Biochemist: The target is a heavy-metal-associated domain-containing protein from an Ignavibacteriota bacterium.

Target sequence: MALLFLQLVDAQDEPQRCTLNVKGMTCGGCVSRVKSAVSKLDGVQAVDVSLEKGIAEVTYTPAKLSQKDLIASIEKTGFSASLAEPPQEKKDKAEMEMPSSSEFDEARAKLQAGKEKLAKDGKYSCCISPSCNFCAIAMNMCPCGMNVTKGEPVCGECKGGWMSGYGAIPDIKPENVKIMPPDKAKMGYEMRAKMMNMAKPTKEKK

Starting minibinder: NLFTDEEFDDLQEERIELEKEFHEKIYEQYQKDGKLNSEEFRRQYRREWRRYRRRLDRIVLMILIYLMQR

This is the structural model for those sequences.
Amino acid sequence: MALLFLQLVDAQDEPQRCTLNVKGMTCGGCVSRVKSAVSKLDGVQAVDVSLEKGIAEVTYTPAKLSQKDLIASIEKTGFSASLAEPPQEKKDKAEMEMPSSSEFDEARAKLQAGKEKLAKDGKYSCCISPSCNFCAIAMNMCPCGMNVTKGEPVCGECKGGWMSGYGAIPDIKPENVKIMPPDKAKMGYEMRAKMMNMAKPTKEKK
Amino acid sequence: NLFTDEEFDDLQEERIELEKEFHEKIYEQYQKDGKLNSEEFRRQYRREWRRYRRRLDRIVLMILIYLMQR
């Protein structure tokens, strides 16, 4: 019961993406005006304006802001705006079918059990609370607790946690916590994906 | 299967873009503005980190669902 209510509230706060056709933009200054006007609205997370395509892609919080508000904001800058209907079948990637509530619950339980097993095996040592999920999935381990006590880098989720006040190890200053190089963390995840034998003919060569 | 191989690749790309957005754009922008030591930055950073973490955890759970299909 409580988990379902929390998920519904969180889903209302989840950012959504909206694509708008914007006609009349002819230069980079036009793009800047549209981006500035939309970014000032309460509830806008990100704005990407393409002069070449004549579109604005806006990530926003639906509980705070409607699509009509986005259109009105752009029209106040002097350009015509309308909703672009996403291609339904062609852009399946952007509208990927979401797992059910029960599928998410099952995955959470397996993730928690997996983290507990890794911890029992001495492979899961996290430095923030609540503990990170990224390392468990991407690397099948979490060295961040040991690393931070030795002055070694931690993953990006843990670094953000330290800077936000969620560090769980005493006597460590958040500003002194080192972050793992982004390409190293990316490579670890890509290596795990390759071990899953996911060689795909539809990669980027199409 | 819940996810195709193509959907799994899309989730990984979304994860990578999310990490870039948080760590490279948000942190670097505040550094350029000279705001890293302000109370305003600390409040905004915590808010953005919580948002980033929720989106990351959602992506991680979807990847786990894909792995469980094996």
């Amino acid at each position: 019961m409580a988990l379902l209510f929390l998920q519904l509230v969180d889903a209302q706060d989840e950012p959504q993406r909206c694509t708008l056709n914007v006609k009349g933009m002819t230069c980079g200054g036009c793009v800047s005006r549209v981006k500035s006007a939309v970014s000032k609205l309460d509830g806008v997370q990100a704005v990407d304006v393409s002069l070449e395509k004549g579109i604005a892609e806006v990530t926003y919080t639906p509980a705070k802001l409607s699509q009509k508000d986005l259109i009105a904001s752009i029209e106040k800058t002097g350009f015509s705006a309308s909703l672009a209907e996403p291609p339904q079948e062609k852009k399946d990637k952007a509208e990927m079918e979401m797992p059910s509530s029960s599928e998410f619950d099952e995955a959470r339980a397996k993730l928690q059990a997996g983290k507990e097993k890794l911890a029992k095996d001495g492979k899961y040592s996290c430095c923030i609370s609540p503990s990170c999920n990224f390392c468990a999935i991407a690397m099948n381990m979490c060295p961040c607790g040991m690393n931070v006590t030795k002055g070694e880098p931690v993953c990006g989720e843990c670094k953000g946690g330290w800077m936000s006040g969620y560090g769980a190890i005493p006597d460590i200053k958040p500003e002194n916590v080192k972050i793992m190089p982004p390409d190293k963390a990316k490579m670890g995840y890509e290596m795990r994906a390759k071990m899953m034998n996911m060689a795909k003919p539809t990669k980027e060569k199409k | 299967n819940l996810f195709t191989d193509e959907e799994f690749d899309d989730l990984q790309e979304e994860r990578i873009e999310l990490e870039k957005e948080f760590h490279e754009k948000i942190y670097e922008q505040y550094q350029k503005d000279g705001k890293l030591n302000s109370e305003e930055f600390r409040r905004q950073y915590r808010r953005e980190w919580r948002r980033y973490r929720r989106r990351l955890d959602r992506i991680v759970l979807m990847i786990l669902i894909y792995l469980m299909q094996r």

Structural biologist: Every structure and effect on binding here is computed by a model, not measured.

Biochemist: What does p.Leu61Trp do to the binder?

Structural biologist: Leu61, in helix 2, rests against target Phe104, Ala107 and Arg108. The mutant is predicted to bind far more weakly, so leucine stays. The model finds no reliable placement for the binder, probably because the indole is too bulky for this site.

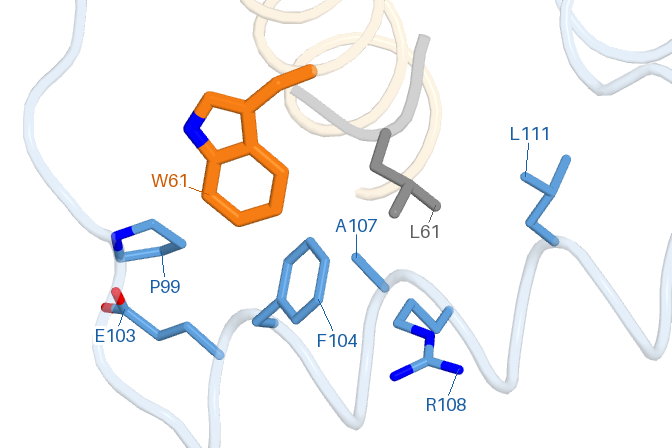
Binder p.Leu61Trp, with the old side chain gray, the new one orange, and target residues including Phe104, Ala107 and Arg108 blue. Each close-up shows one of several predicted models, with close polar atoms joined by dashes; the discussion ignores those that don't recur across predictions.

Biochemist: And p.Val60Gln, next door?

Structural biologist: Val60 touches target Asn133 and Ile137. This substitution is predicted to improve binding greatly and is carried forward. Gln60 hydrogen-bonds to target Glu157 and Tyr189, suggesting that its longer, polar side chain satisfies partners valine cannot.

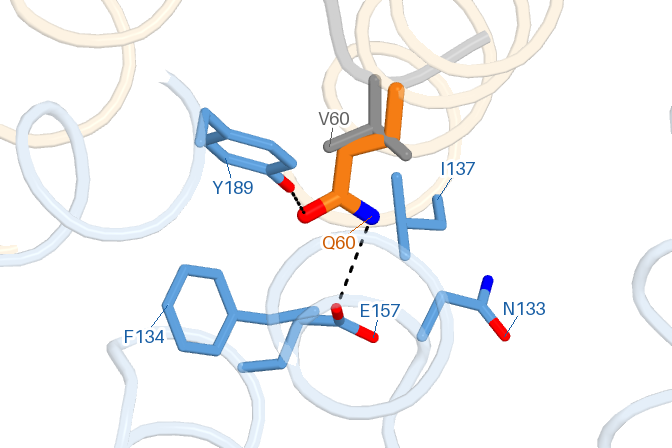
Binder p.Val60Gln with target Asn133, Ile137, Glu157 and Tyr189.

Biochemist: What about p.Ile16Phe, in helix 1?

Structural biologist: Ile16 lies against target Pro182 and Lys186. The mutant comes out behind in the prediction and is dropped. The ring keeps target Pro182 but trades Lys186 for Asp183, and binder Gln12 loses its hydrogen bond to that lysine's backbone. The extra bulk may disturb the local fit.

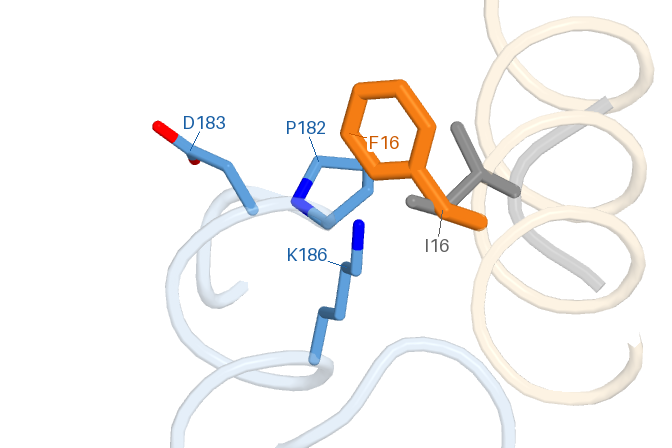
Binder p.Ile16Phe with target Pro182, Asp183 and Lys186.

Biochemist: How does p.Ile26Met fare?

Structural biologist: Ile26, also in helix 1, has no consistent target contact. Methionine is predicted to impair binding, so isoleucine remains. Met26 reaches target Lys159 and Gly160, but the binder shifts, separating its Phe8 from target Tyr189 and its Gln12 from target Lys186. Those losses may outweigh the gains.

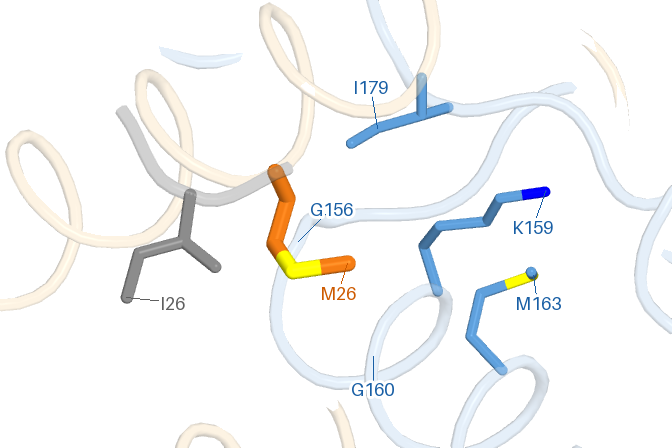
Binder p.Ile26Met near target Lys159 and Gly160, with the old binder overlaid on the new pose.

Biochemist: What happens with p.Leu64Tyr?

Structural biologist: Leu64, in helix 2, contacts target Leu111 and Ile137. Tyrosine is predicted to be tolerated, without clear benefit, and is not adopted. It keeps both contacts and adds target Ala107 and Lys110, while binder Met68 exchanges target Lys110 for Met196. There seems to be room for a ring here.

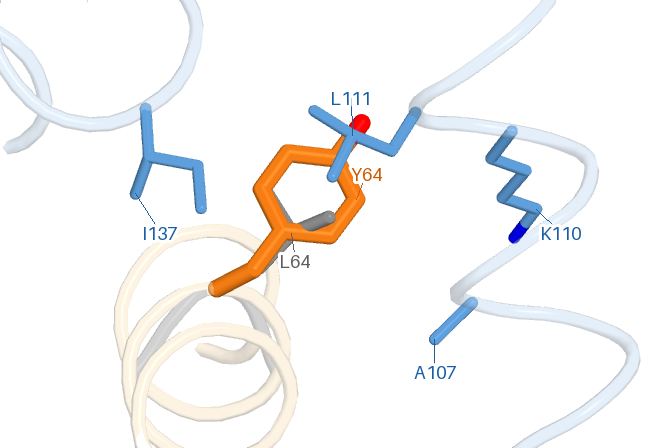
Binder p.Leu64Tyr with target Ala107, Lys110, Leu111 and Ile137.

Biochemist: And the pair p.Glu7Asp + p.Ser38Arg?

Structural biologist: Glu7, in helix 1, leans on target Met96, while Ser38, in helix 2, has no regular target partner. By the model, this mutant is less likely to bind, and neither substitution is kept. Asp7 retains the contact and Arg38 finds none, yet the binder moves, again losing its Phe8 and Gln12 contacts with target Tyr189 and Lys186. Either substitution could be responsible.

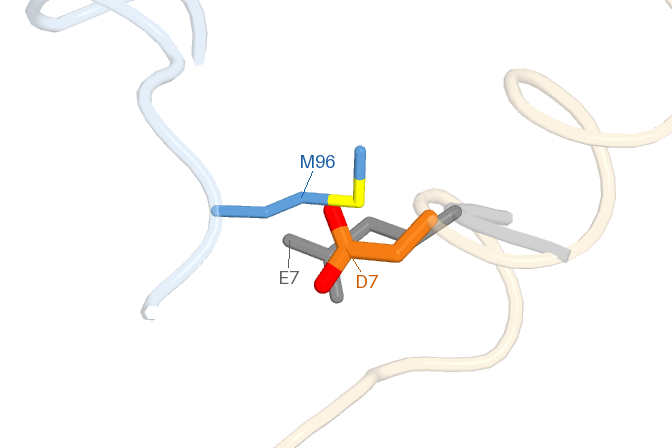
Binder p.Glu7Asp beside target Met96, with the old binder overlaid on the new pose.

Biochemist: Does p.Gln69Glu change anything?

Structural biologist: Gln69, at the end of helix 2, only grazes target Lys200. The prediction is about level with the best design so far, so glutamine stays. Glu69 makes a backbone hydrogen bond to that lysine but no salt bridge, which may be why the charge adds little.

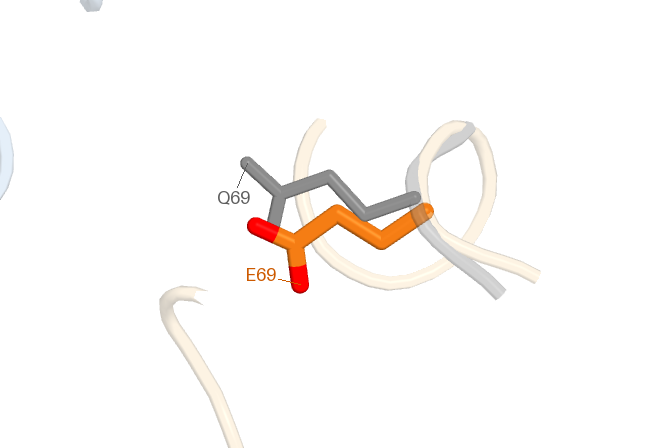
Binder p.Gln69Glu, with no target residue close enough to draw.

Biochemist: What about p.Asp57Glu + p.Met68Leu?

Structural biologist: Both sit in helix 2, where Asp57 hydrogen-bonds to target Asn133 and Met68 touches target Lys110. The pair is predicted to bind more tightly, and both are retained. Glu57 forms a salt bridge with target Arg108, binder Gln60 picks up a hydrogen bond to target Asn133, and Leu68 merely brushes target Lys110 and Met196. Glutamate's extra reach is a plausible explanation, though neither substitution appears alone.

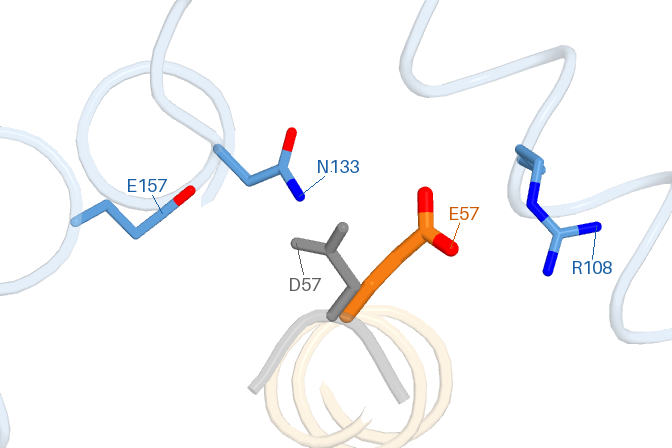
Binder p.Asp57Glu with target Arg108, Asn133 and Glu157.

Biochemist: What does p.Ser38Arg do by itself?

Structural biologist: Ser38 still makes no lasting contact with the target. The substitution is predicted to be damaging and is discarded. Arg38 has no partner either, but the binder repositions, its Phe8 leaving target Tyr189, Glu190 and Ala193 for Lys200. The contacts do not explain why it moves.

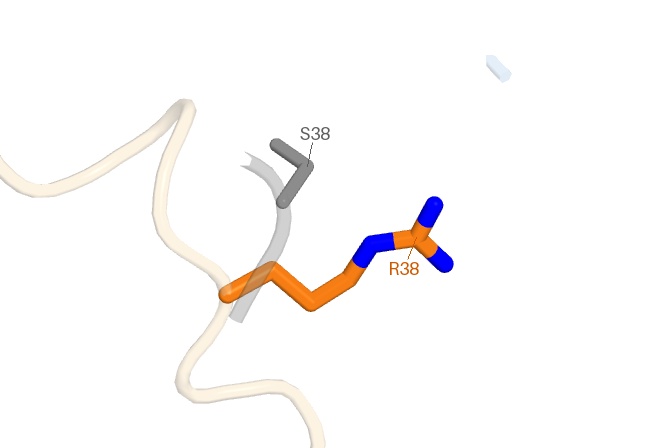
Binder p.Ser38Arg, with no target residue near enough to show.

Biochemist: How about p.Phe3Tyr + p.Phe22Tyr + p.Arg70Gln?

Structural biologist: Phe3, in the binder's opening loop, touches target Met96 and Pro99. Its Phe22, in helix 1, skims target Gly160, and its terminal Arg70 sits against the like-charged target Lys200. This mutant comes out ahead in the prediction and becomes the best design so far.

Tyr3 keeps its contacts and hydrogen-bonds to the backbone of target Glu97, while Tyr22 hydrogen-bonds to target Ser164. Gln70 meets target Met196 and Asn197 and makes a backbone hydrogen bond to Lys200. The added hydroxyls and relief of charge repulsion could each help, but their contributions cannot be separated.

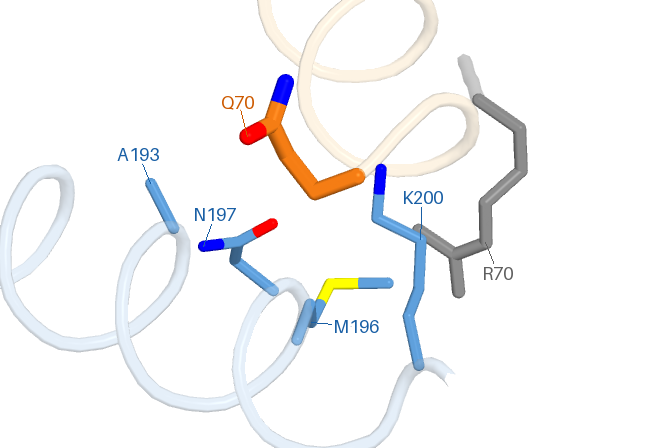
Binder p.Arg70Gln near target Met196, Asn197 and Lys200, with the old binder overlaid on the new pose.

Biochemist: And p.Glu7Asp + p.Glu17Lys?

Structural biologist: In helix 1, Glu7 contacts target Met96, whereas Glu17 has no stable partner on the target. Together the substitutions are predicted to impair binding, so both glutamates stay. Asp7 keeps the contact and Lys17 gains none. Elsewhere, binder Ile26 loses target Ser164 while other contacts form, leaving no clear explanation. Both mutants containing Asp7 fall behind, but it is never isolated.

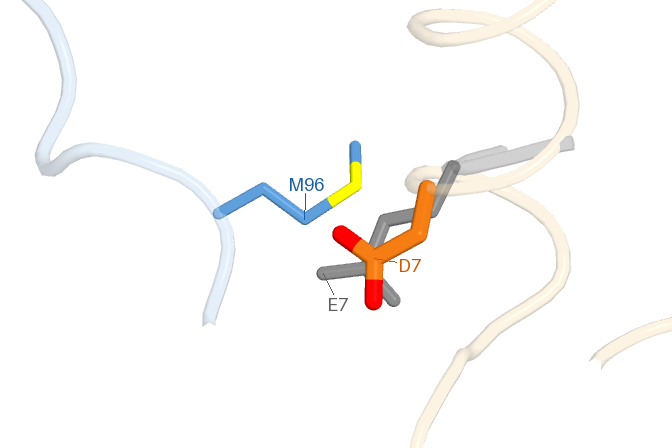
Binder p.Glu7Asp with target Met96.

Biochemist: What is the effect of p.Gln44Lys?

Structural biologist: Gln44, in helix 2, does not consistently touch the target. Lysine is predicted to be advantageous and is carried forward. It makes no steady contact either, so the interface does not account for the gain.

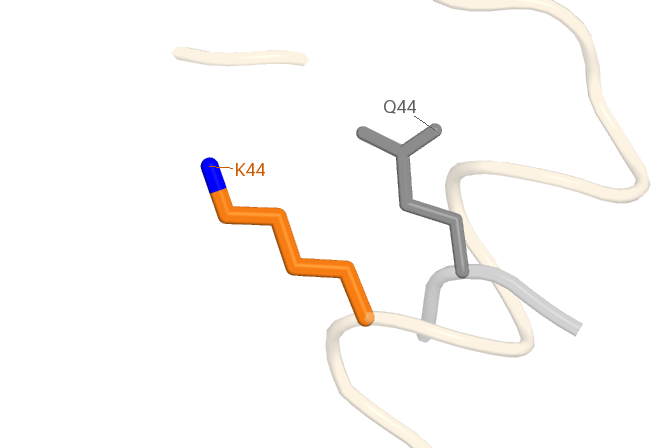
Binder p.Gln44Lys, with no target residue within drawing range.

Biochemist: What happens with p.Gln12Asn?

Structural biologist: Gln12, in helix 1, nestles against target Lys186 and Tyr189 and hydrogen-bonds to the lysine's backbone. The mutant is predicted to bind more weakly and is set aside. The binder shifts, with Asn12 now touching target Met196. The shorter amide probably cannot span the original hydrogen bond.

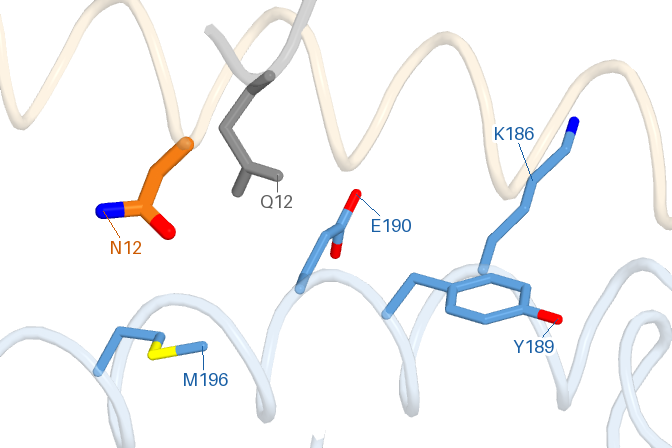
Binder p.Gln12Asn with target Lys186, Tyr189 and Met196.

Biochemist: How does p.Tyr27Phe + p.Gln60Asn + p.Leu61Met compare?

Structural biologist: Binder Tyr27, in helix 1, contacts target Lys159 and Met163. Binder Gln60 hydrogen-bonds to target Asn133 and Glu157, and its neighbor Leu61 sits among target Phe104, Ala107, Arg108 and Leu111. The mutant comes out far behind in the prediction, and all three substitutions are dropped.

In a shifted pose, Phe27 trades target Met163 for Ile179, Met61 keeps leucine's partners, and Asn60 touches target Ile137 without the hydrogen bonds. Losing those bonds is a plausible cause, consistent with glutamine's advantage over valine, but the other substitutions may contribute.

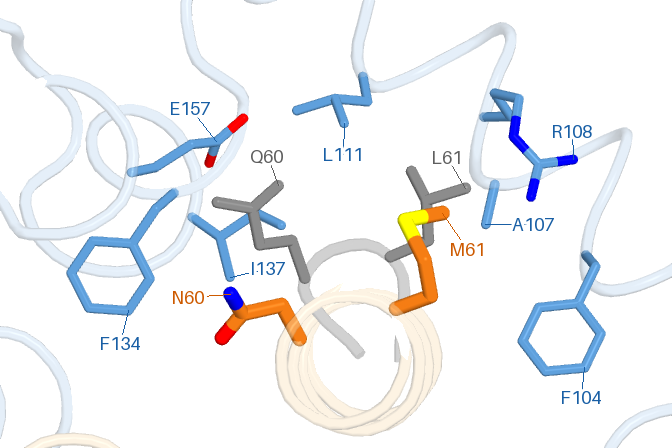
Binder p.Gln60Asn + p.Leu61Met with target Phe104, Ala107, Arg108, Ile137 and Glu157.

Biochemist: And p.Arg15Asn?

Structural biologist: Arg15, in helix 1, lies against target Tyr189. The model makes this mutant less likely to bind, so arginine stays. Asn15 touches target Phe134 instead, and as the binder moves, its Phe8 also loses target Tyr189. Arginine's long side chain may give that ring a surface asparagine cannot supply.

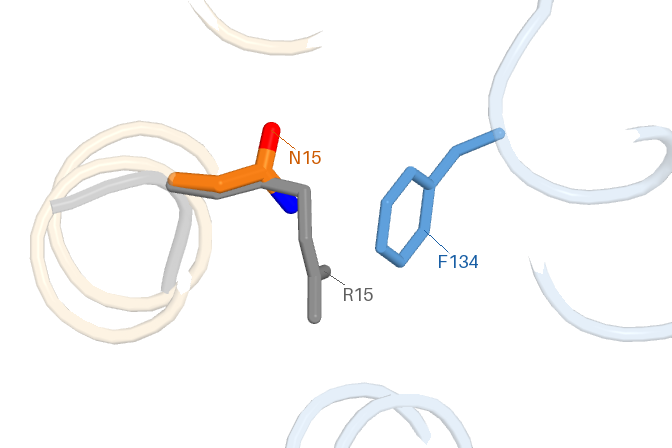
Binder p.Arg15Asn near target Phe134, with the old binder overlaid on the new pose.

Biochemist: Which design is best overall?

Structural biologist: The one carrying p.Phe3Tyr + p.Phe22Tyr + p.Gln44Lys + p.Asp57Glu + p.Val60Gln + p.Met68Leu + p.Arg70Gln. It is predicted to bind far more tightly than the starting design, with a confidently modelled interface.

Its sequence: NLYTDEEFDDLQEERIELEKEYHEKIYEQYQKDGKLNSEEFRRKYRREWRRYRRRLERIQLMILIYLLQQ

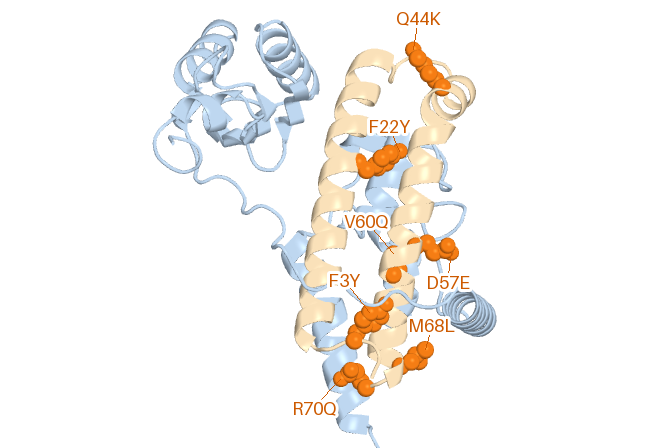
The whole final complex, with the target pale blue, the binder pale orange, and side chains that differ from the start as orange spheres.

Biochemist: So what does this target want from a binder?

Structural biologist: On helix 2, the predictions favor leucine at 61 against the patch around target Phe104 and Ala107, with hydrophobic neighbors at binder positions 62, 64 and 65. Beside that patch they favor long polar side chains: most clearly Gln60, reaching target Asn133 and Glu157, with binder Arg53 and Glu57 forming salt bridges to target Glu157 and Arg108.

On helix 1, they favor keeping Phe8, Gln12 and Arg15 around target Tyr189, and isoleucine at 16 and 26. Binder Tyr3, Tyr22 and Gln70 are supported only as a group, Glu57 and Leu68 only as a pair, and Lys44 without a structural explanation.

They argue against tryptophan at 61, phenylalanine at 16, methionine at 26, arginine at 38, and shorter side chains at 12, 15 and probably 60. New contacts generally do not pay when the binder loses its modelled hold on target Lys186 and Tyr189.